Changes to a nanobody designed against a Megamimivirinae SUI1 homolog

The starting design is a 124-residue nanobody whose three binding loops, CDR1 to CDR3, rest mainly against two helical stretches of its target, the protein translation factor SUI1 homolog from Megamimivirinae. All structures and outcomes here come from comparing computed predictions, not from measurement.

Target sequence: MLNRIIYDPFNDGLDTEQHFEKIHIKTKQRTKTKSITIIENIPEKIDLKLFLKKLKYTFHCSGSIQQNYDDDSKFIQLSGDHRELVKNFLIKNSIVKESNIVMHGY

Starting nanobody: AVQLQASGGGFVQPGGSLRLSCAASGFTFELYDMGWFRQAPGKEREFVSYIGWLPGDTYYEDSVKGRFTISRDNSKNTVYLQMNSLRAEDTATYYCAAADFFGSSIRNNGADYWGQGTQVTVSS

The predicted pose of the binder on its target:
């Protein structure tokens, strides 16, 4: 019944007051002309390898799964500035509600 | 070249069952949304069901919900449609389709690739 890892946007009237940790999308400038996109707190239910493969395919970029030194948590790093594209991708694929996405600037 | 090869159609009595298969090649199957559409003679093609690239992401047109089940096997690059409790109005050519993304609304105007279809005829 329930292998759904994404919410159903047609039933968005469900009031799920969330313990749900928000997904964080950041960019960092590596050089004057090169930046990266960092995606943190991806729900554990999502297969990170498949998700990364889809992101690289969709955005035509390189990327990797990285691990935070301090707490062993994992995040995705993509080449280039894809903040808005990642946000739109997450919403279009019904992975999270927009209210559960935190966008960071430089 | 991309190929979508649908099979498993046939003649069946009302209340019967059929299982359609669609074998895919020429693209990265596991990253695509897959769908089934159908078209009766003289009518517009209509959406039946899709299964997304993420596990558990399935959707059904209301008239087939509860009777049809879509599934996929990424190791075989194949999508299936199990059709139970078939009715005369299910008679159509069934097409499989692939899209990089169908979208949450399941509209069919965005499919990237189409198969040639397989005929399903439900008649007594």
């Amino acid at each position: 019944m329930l292998n759904r890892i994404i919410y159903d946007p047609f039933n968005d009237g469900l009031d799920t007051e969330q313990h749900f940790e928000k997904i964080h999308i950041k960019t960092k400038q590596r050089t004057k002309t090169k930046s990266i996109t960092i995606i943190e707190n991806i729900p554990e239910k999502i297969d990170l390898k498949l998700f990364l493969k889809k992101l690289k395919y969709t955005f035509h970029c390189s990327g990797s799964i990285q691990q935070n030194y301090d707490d062993d948590s994992k995040f995705i790093q993509l080449s280039g500035d894809h903040r808005e594209l990642v946000k739109n991708f997450l919403i279009k694929n019904s992975i999270v509600k927009e209210s559960n996405i935190v966008m960071h600037g430089y | 070249a991309v190929q979508l090869q649908a099979s498993g159609g046939g003649f069946v009595q009302p209340g019967g069952s059929l299982r359609l298969s669609c074998a895919a090649s020429g693209f990265t199957f596991e990253l695509y949304d897959m769908g089934w559409f159908r078209q009766a003679p003289g009518k517009e093609r209509e959406f039946v069901s899709y299964i997304g690239w993420l596990p558990g992401d399935t959707y059904y047109e209301d008239s087939v919900k509860g009777r049809f089940t879509i599934s996929r096997d990424n190791s075989k690059n194949t999508v299936y449609l199990q059709m139970n409790s078939l009715r005369a109005e299910d008679t159509a050519t069934y097409y499989c389709a692939a899209a990089d993304f169908f979208g949450s609304s399941i509209r069919n105007n965005g499919a990237d690739y189409w198969g040639q279809g397989t005929q399903v005829t439900v008649s007594s």

Numbering is sequential along each chain and follows no antibody scheme. Binder Trp53 lies against target Leu50, Phe51, Lys54 and Phe89 and hydrogen-bonds to Asn93, while binder Leu54 meets target Ile95. Binder Leu31 rests on target Lys53, Lys54 and Tyr57, and binder Tyr32 touches and hydrogen-bonds to that tyrosine. Binder Phe101 covers target Lys92 and Asn93. Salt bridges join binder Glu30, Asp57 and Asp100 to target Lys53, Arg4 and Lys54, respectively. Each trial alters the parent sequence, meaning the best design so far.

Trial 1. With Gly56→Glu + Ser104→Met, the binder is predicted to rank far below the parent sequence. Neither original residue has a steady target contact, and the variant cannot be placed reliably, so contacts do not explain the loss. Replacing a flexible glycine may strain CDR2, but the two changes cannot be separated.

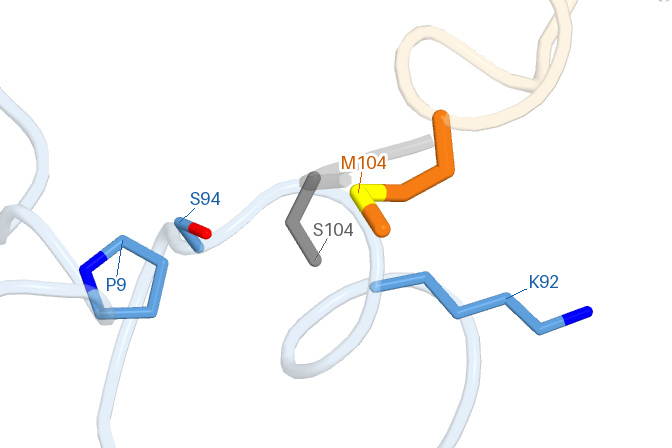
Ser104→Met is overlaid on the parent pose near target Pro9, Lys92 and Ser94, with the old side chain gray, the new one orange and target residues blue. Only one of the repeated predictions is pictured each time, with dashes for its possible hydrogen bonds; the text follows the consensus of the predictions, so the two can differ.

Trial 2. Asp33→Asn + Gly110→Asn has essentially no effect on predicted binding. The nanobody shifts, but neither position engages the target consistently before or after, which may be why both amides are tolerated. The parent sequence stays.

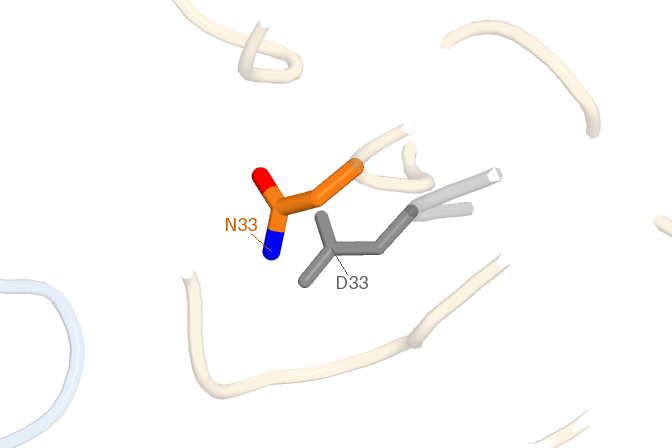
Asp33→Asn is shown with no target residue near enough to draw.

Trial 3. All told, the Glu30→Met + Asp57→Leu variant is expected to bind about as well as the parent sequence, which is retained. Met30 still lies against target Lys53 but loses the salt bridge and the contact with target Leu50. Leu57 gives up the bridge to target Arg4. These charge pairs seem dispensable, perhaps because water competes well for them.

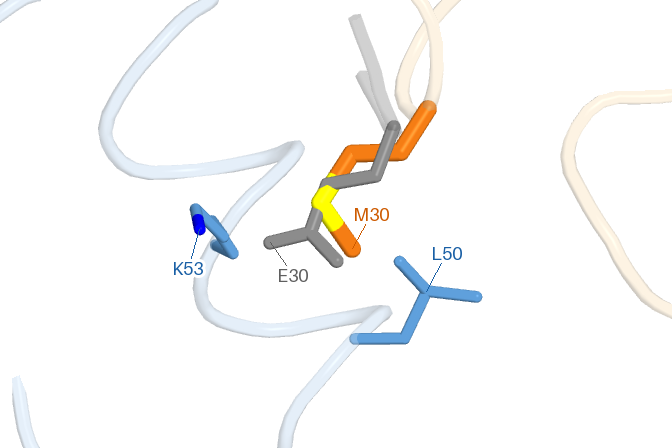
Glu30→Met is shown beside target Leu50 and Lys53.

Trial 4. For Leu31→Met + Asp100→Leu, the computed verdict is unfavorable. Both original residues hydrogen-bond through their backbones to target Lys54, and Asp100 also pairs with its charge, which leucine cannot do. Methionine may also fit Leu31's place less snugly. With no dependable pose for the variant, either change could be responsible.

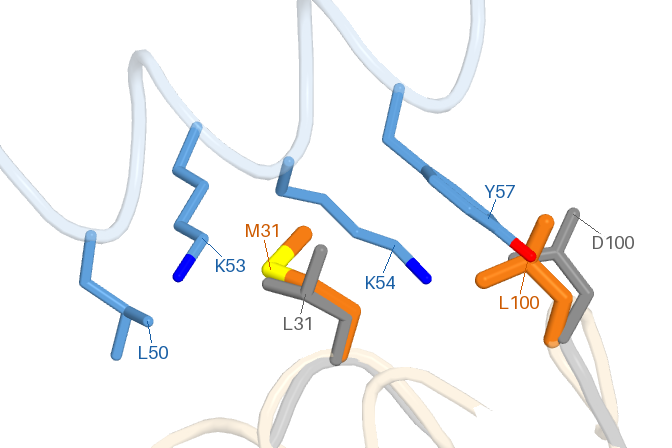
Leu31→Met + Asp100→Leu is overlaid on the parent pose by target Leu50, Lys53, Lys54 and Tyr57.

Trial 5. With Trp53→Leu + Asp100→Tyr, predicted affinity is severely compromised. Leucine has neither tryptophan's broad face for the target's nonpolar patch nor its ring NH for target Asn93, and tyrosine cannot form a salt bridge to target Lys54. Both losses plausibly matter, though no trustworthy pose emerges.

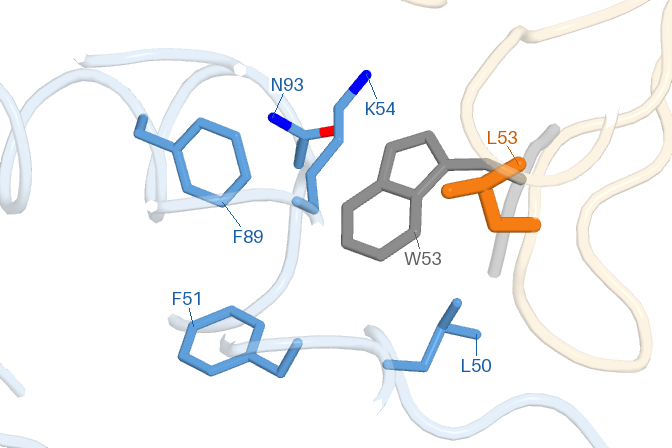
Trp53→Leu is overlaid on the parent pose among target Leu50, Phe51, Lys54, Phe89 and Asn93.

Trial 6. When Asp100→Ser is modeled, the complex is destabilized. Aspartate holds target Lys54 by a salt bridge and a backbone hydrogen bond, whereas serine only grazes it. This single change suggests that a hold on that lysine matters.

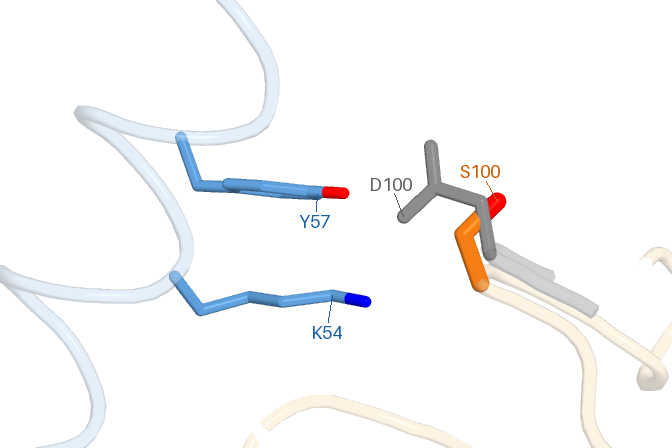
Asp100→Ser is shown with target Lys54 and Tyr57.

Trial 7. With Phe101→Asn, the binder is predicted to rank above the parent sequence. Asparagine stays against target Lys92 while giving up phenylalanine's contact with target Asn93. No added contact explains the gain, but a small amide may suit these polar neighbors better than a hydrophobic ring. The change is carried forward.

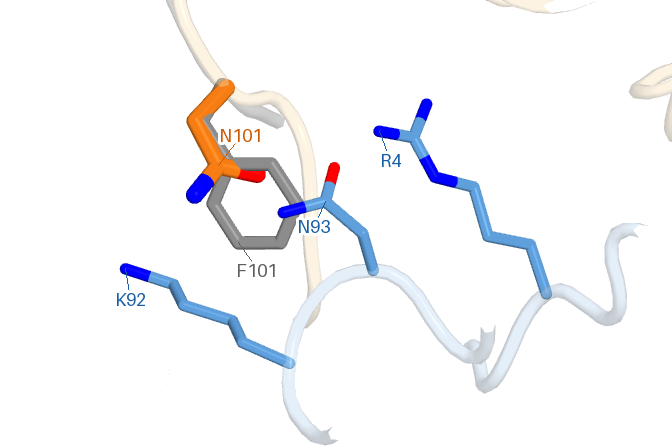
Phe101→Asn is shown with target Arg4, Lys92 and Asn93.

Trial 8. Glu30→Leu + Gly52→Arg greatly weakens predicted binding. Leucine cannot keep Glu30's bridge to target Lys53, though trial 3 tolerates that loss. Suspicion therefore falls on Arg52, which brings bulk and positive charge where glycine just brushes target Arg4. The variant's placement is too uncertain to confirm this.

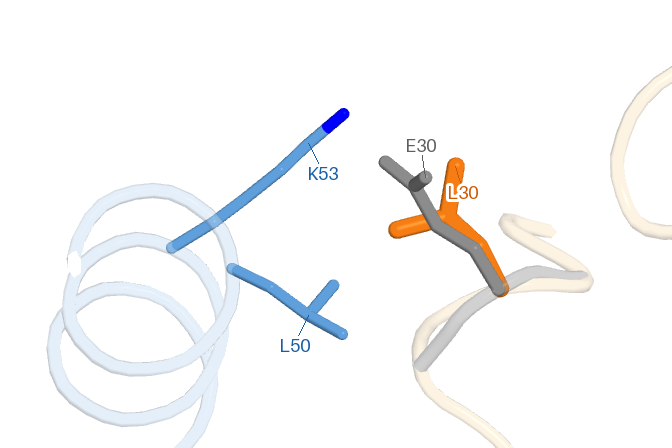
Glu30→Leu is overlaid on the parent pose beside target Leu50 and Lys53.

Trial 9. Overall, the Gly52→Ile variant is expected to bind more weakly. The faint contact with target Arg4 disappears and the nanobody moves. Glycine may provide the room or backbone shape needed to seat neighboring Trp53, a reading that also fits trial 8.

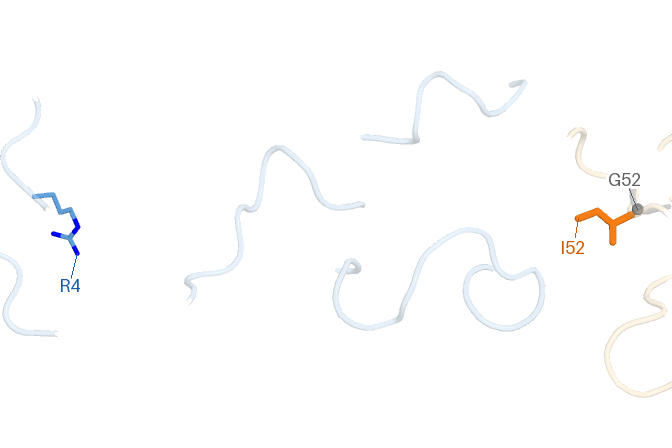
Gly52→Ile is shown near target Arg4.

Trial 10. For Phe102→Asp, the computed verdict is strongly unfavorable. Phe102 has no lasting target contact and the variant finds no reliable pose, so contacts offer no explanation. In this particular sequence, trading a ring for a charge may disturb the shape of CDR3.

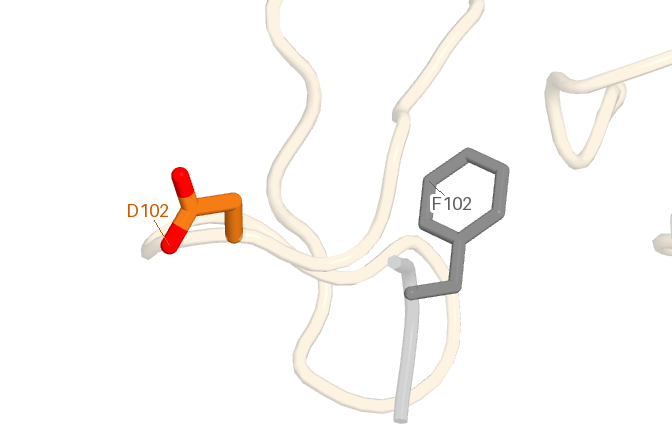
Phe102→Asp is overlaid on the parent pose, with no target residue close enough to draw.

Trial 11. With Asp57→Arg + Asp100→Ser, predicted affinity is improved. The bridges to target Arg4 and Lys54 go, and in a shifted pose the long arginine side chain hydrogen-bonds to the backbone of target Asn93 and Ser94. Ser100 now preserves the backbone hydrogen bond to target Lys54. Since serine alone is harmful in trial 6, arginine probably drives the gain, although the parent sequence differs. Both changes are carried forward.

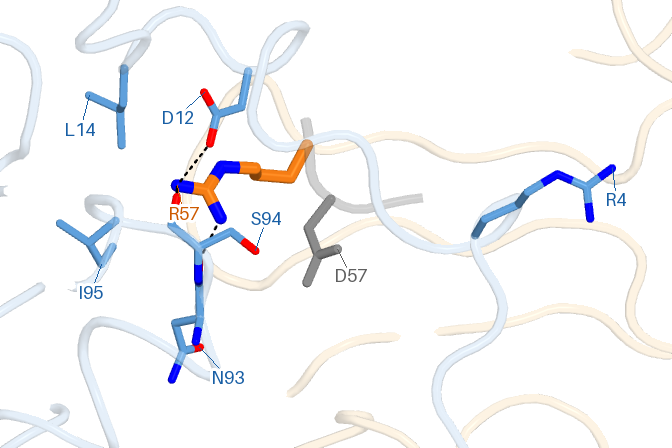
Asp57→Arg is shown with target residues including Arg4, Asn93, Ser94 and Ile95.

Trial 12. When Pro55→Leu + Asn101→Tyr is modeled, the complex is destabilized. Leu55 reaches target Lys45, Tyr101 adds contact with target Asn93 and a hydrogen bond to the Lys92 backbone, and binder Leu54 gains target Ile46 and Phe51. However, the binder moves, losing Tyr32's packing against target Tyr57 and Arg57's bond to target Asn93. The lost contacts may be worth more than the new ones.

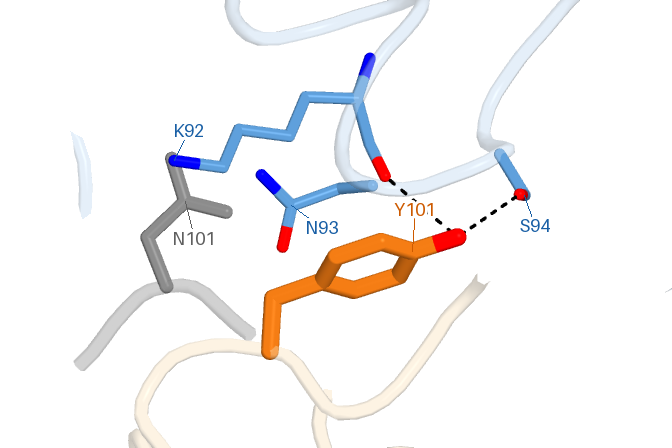
Asn101→Tyr is shown with target Lys92, Asn93 and Ser94.

Trial 13. With Trp53→Tyr + Arg107→Ile, the binder is predicted to rank far below the parent sequence. Tyrosine is aromatic but may be too small to span target Leu50, Phe51 and Phe89 while bonding to Asn93. Arg107, which lies against target Ile6, is replaced too, and without a credible pose the cause stays open.

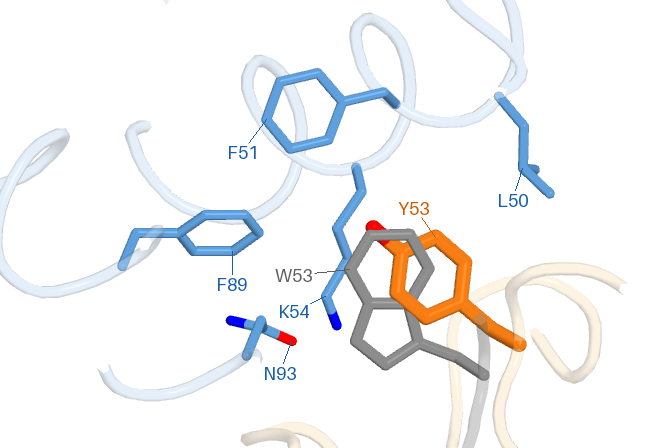
Trp53→Tyr is shown among target Leu50, Phe51, Lys54, Phe89 and Asn93.

Trial 14. Gly103→Ala leaves predicted binding about the same. Glycine skims target Tyr7 and Lys92, whereas alanine settles against Tyr7. As the pose adjusts, binder Asn101 gains a hydrogen bond to the target Lys92 backbone. These additions bring no clear benefit, and the change is not kept.

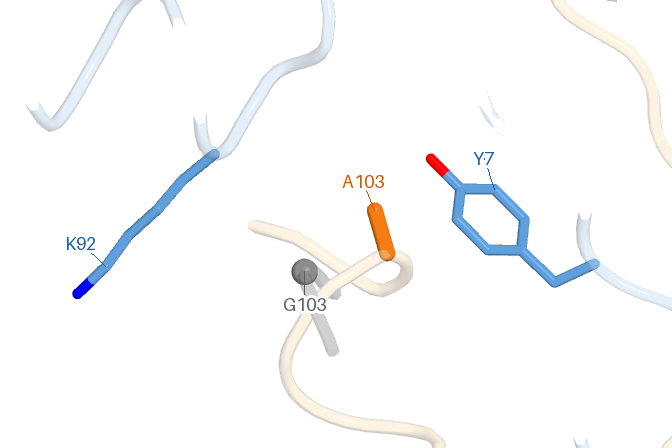
Gly103→Ala is shown near target Tyr7 and Lys92, with the old binder laid onto the new pose.

Trial 15. All told, the Trp53→Lys + Arg57→Lys variant is expected to bind far more weakly. No pose is well defined. At binder position 53, lysine would bring charge to a nonpolar patch beside target Lys54. At position 57 it keeps the charge but lacks arginine's branched array of donors for the backbone of target Asn93 and Ser94. Either could contribute.

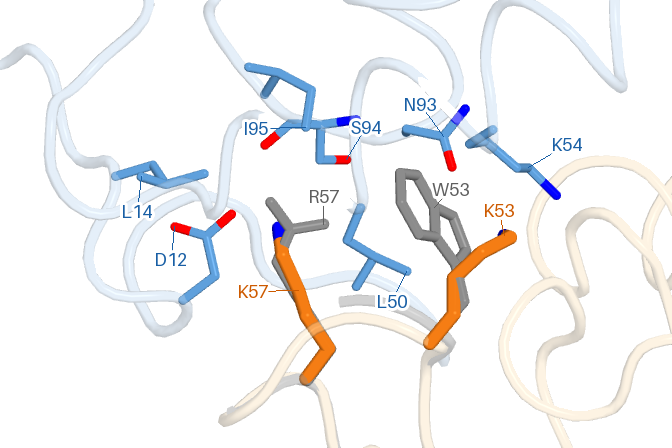
Trp53→Lys + Arg57→Lys is overlaid on the parent pose near target residues including Leu50, Lys54, Asn93 and Ser94.

Trial 16. For Tyr32→Leu + Tyr50→Phe, the computed verdict is unfavorable. The pose moves, and Leu32 keeps neither the packing nor the hydrogen bond with target Tyr57. Binder position 50 has no steady contact in either form, so losing Tyr32 is the likelier cause.

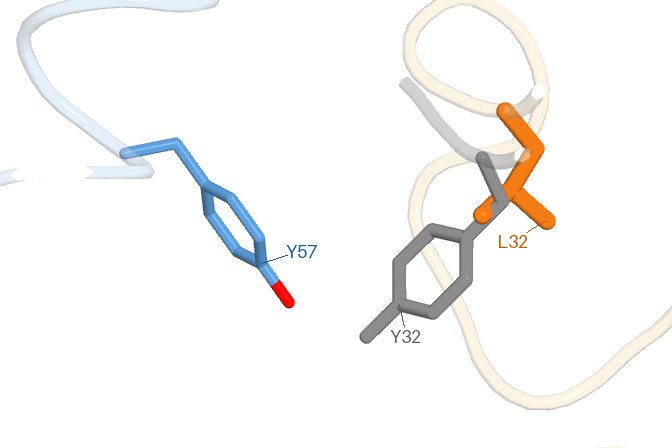
Tyr32→Leu is shown beside target Tyr57.

Trial 17. With Gly103→Glu + Ile106→Thr, predicted affinity is essentially unaltered. Glu103 hydrogen-bonds to target Ser94 in a shifted pose, while binder position 106 remains without a steady partner. The new bond may only repay the cost of drawing a charge out of water. Neither change is kept.

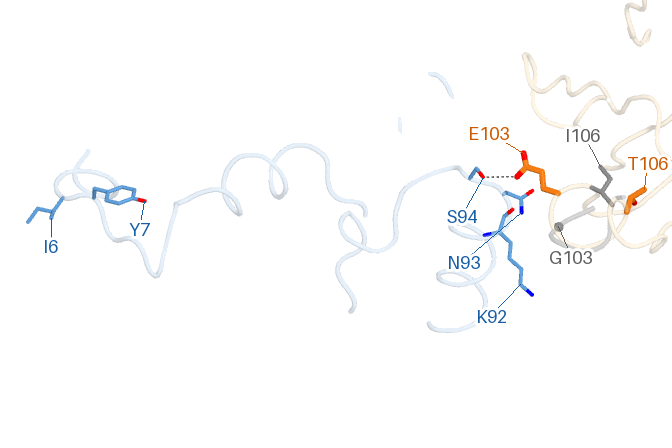
Gly103→Glu + Ile106→Thr is shown with target Ile6, Tyr7, Lys92, Asn93 and Ser94.

Trial 18. When Phe102→Asp + Gly103→Glu is modeled, the complex is stabilized, and both changes are kept. Asp102 hydrogen-bonds through its backbone to target Lys92, while Glu103 has no steady contact. As the binder resettles, Trp53 gains packing against target Asn93, Asn101 hydrogen-bonds to that same residue, and Tyr59 meets target Pro9. Neither acid forms a salt bridge, so the benefit may come from repositioning. The contrast with trial 10 could reflect Glu103, the changes adopted in trial 11, or both.

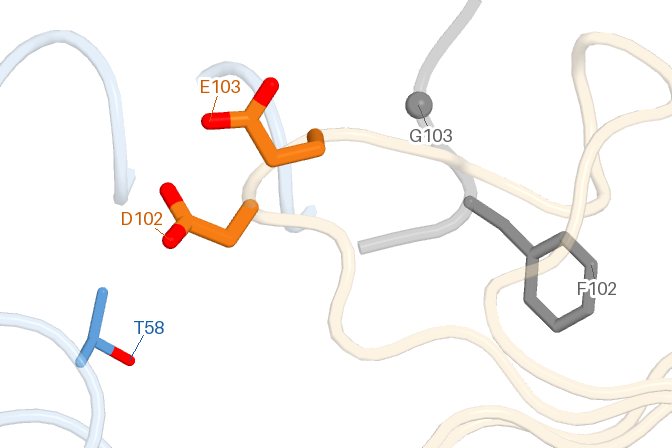
Phe102→Asp + Gly103→Glu is shown with target Thr58, the old binder laid onto the new pose.

The best design overall carries Asp57→Arg + Asp100→Ser + Phe101→Asn + Phe102→Asp + Gly103→Glu. It is predicted to bind far better than the starting design, and its interface is modeled with confidence.

Final sequence: AVQLQASGGGFVQPGGSLRLSCAASGFTFELYDMGWFRQAPGKEREFVSYIGWLPGRTYYEDSVKGRFTISRDNSKNTVYLQMNSLRAEDTATYYCAAASNDESSIRNNGADYWGQGTQVTVSS

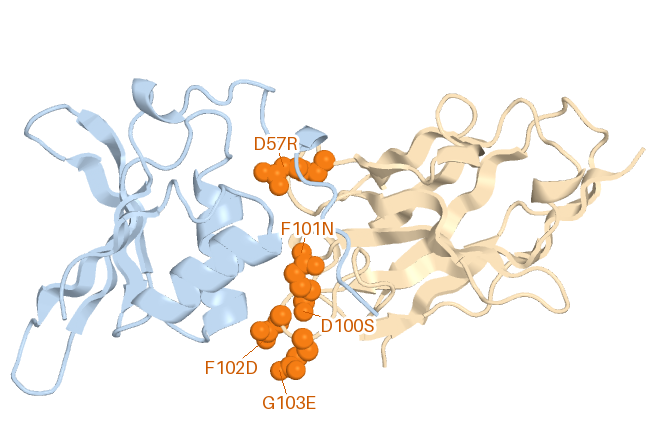
The whole final complex is shown with the target pale blue, the binder pale orange and side chains that differ from the start as orange spheres.

Against this target, the predictions favor a nonpolar, aromatic center with hydrogen bonds around it. Binder Trp53 covers target Leu50, Phe51, Lys54 and Phe89, while binder Leu31 and Tyr32 hold the helix around target Tyr57. The target stretch from Lys92 to Ser94 suits polar partners: arginine at binder position 57, asparagine at 101, the backbone of 102 and Arg107. Serine appears acceptable at position 100 when its backbone still bonds to target Lys54, and the acids at 102 and 103 are favored only as a pair, in the one background where they are tried together.

The predictions argue against bulky residues at binder position 52 and against every variant that replaces Trp53, Leu31 or Tyr32, although each of those carries a second change. Salt bridges to the target's basic residues appear negotiable, and extra contacts are not favored when they come at the expense of those made by binder Tyr32 and Arg57.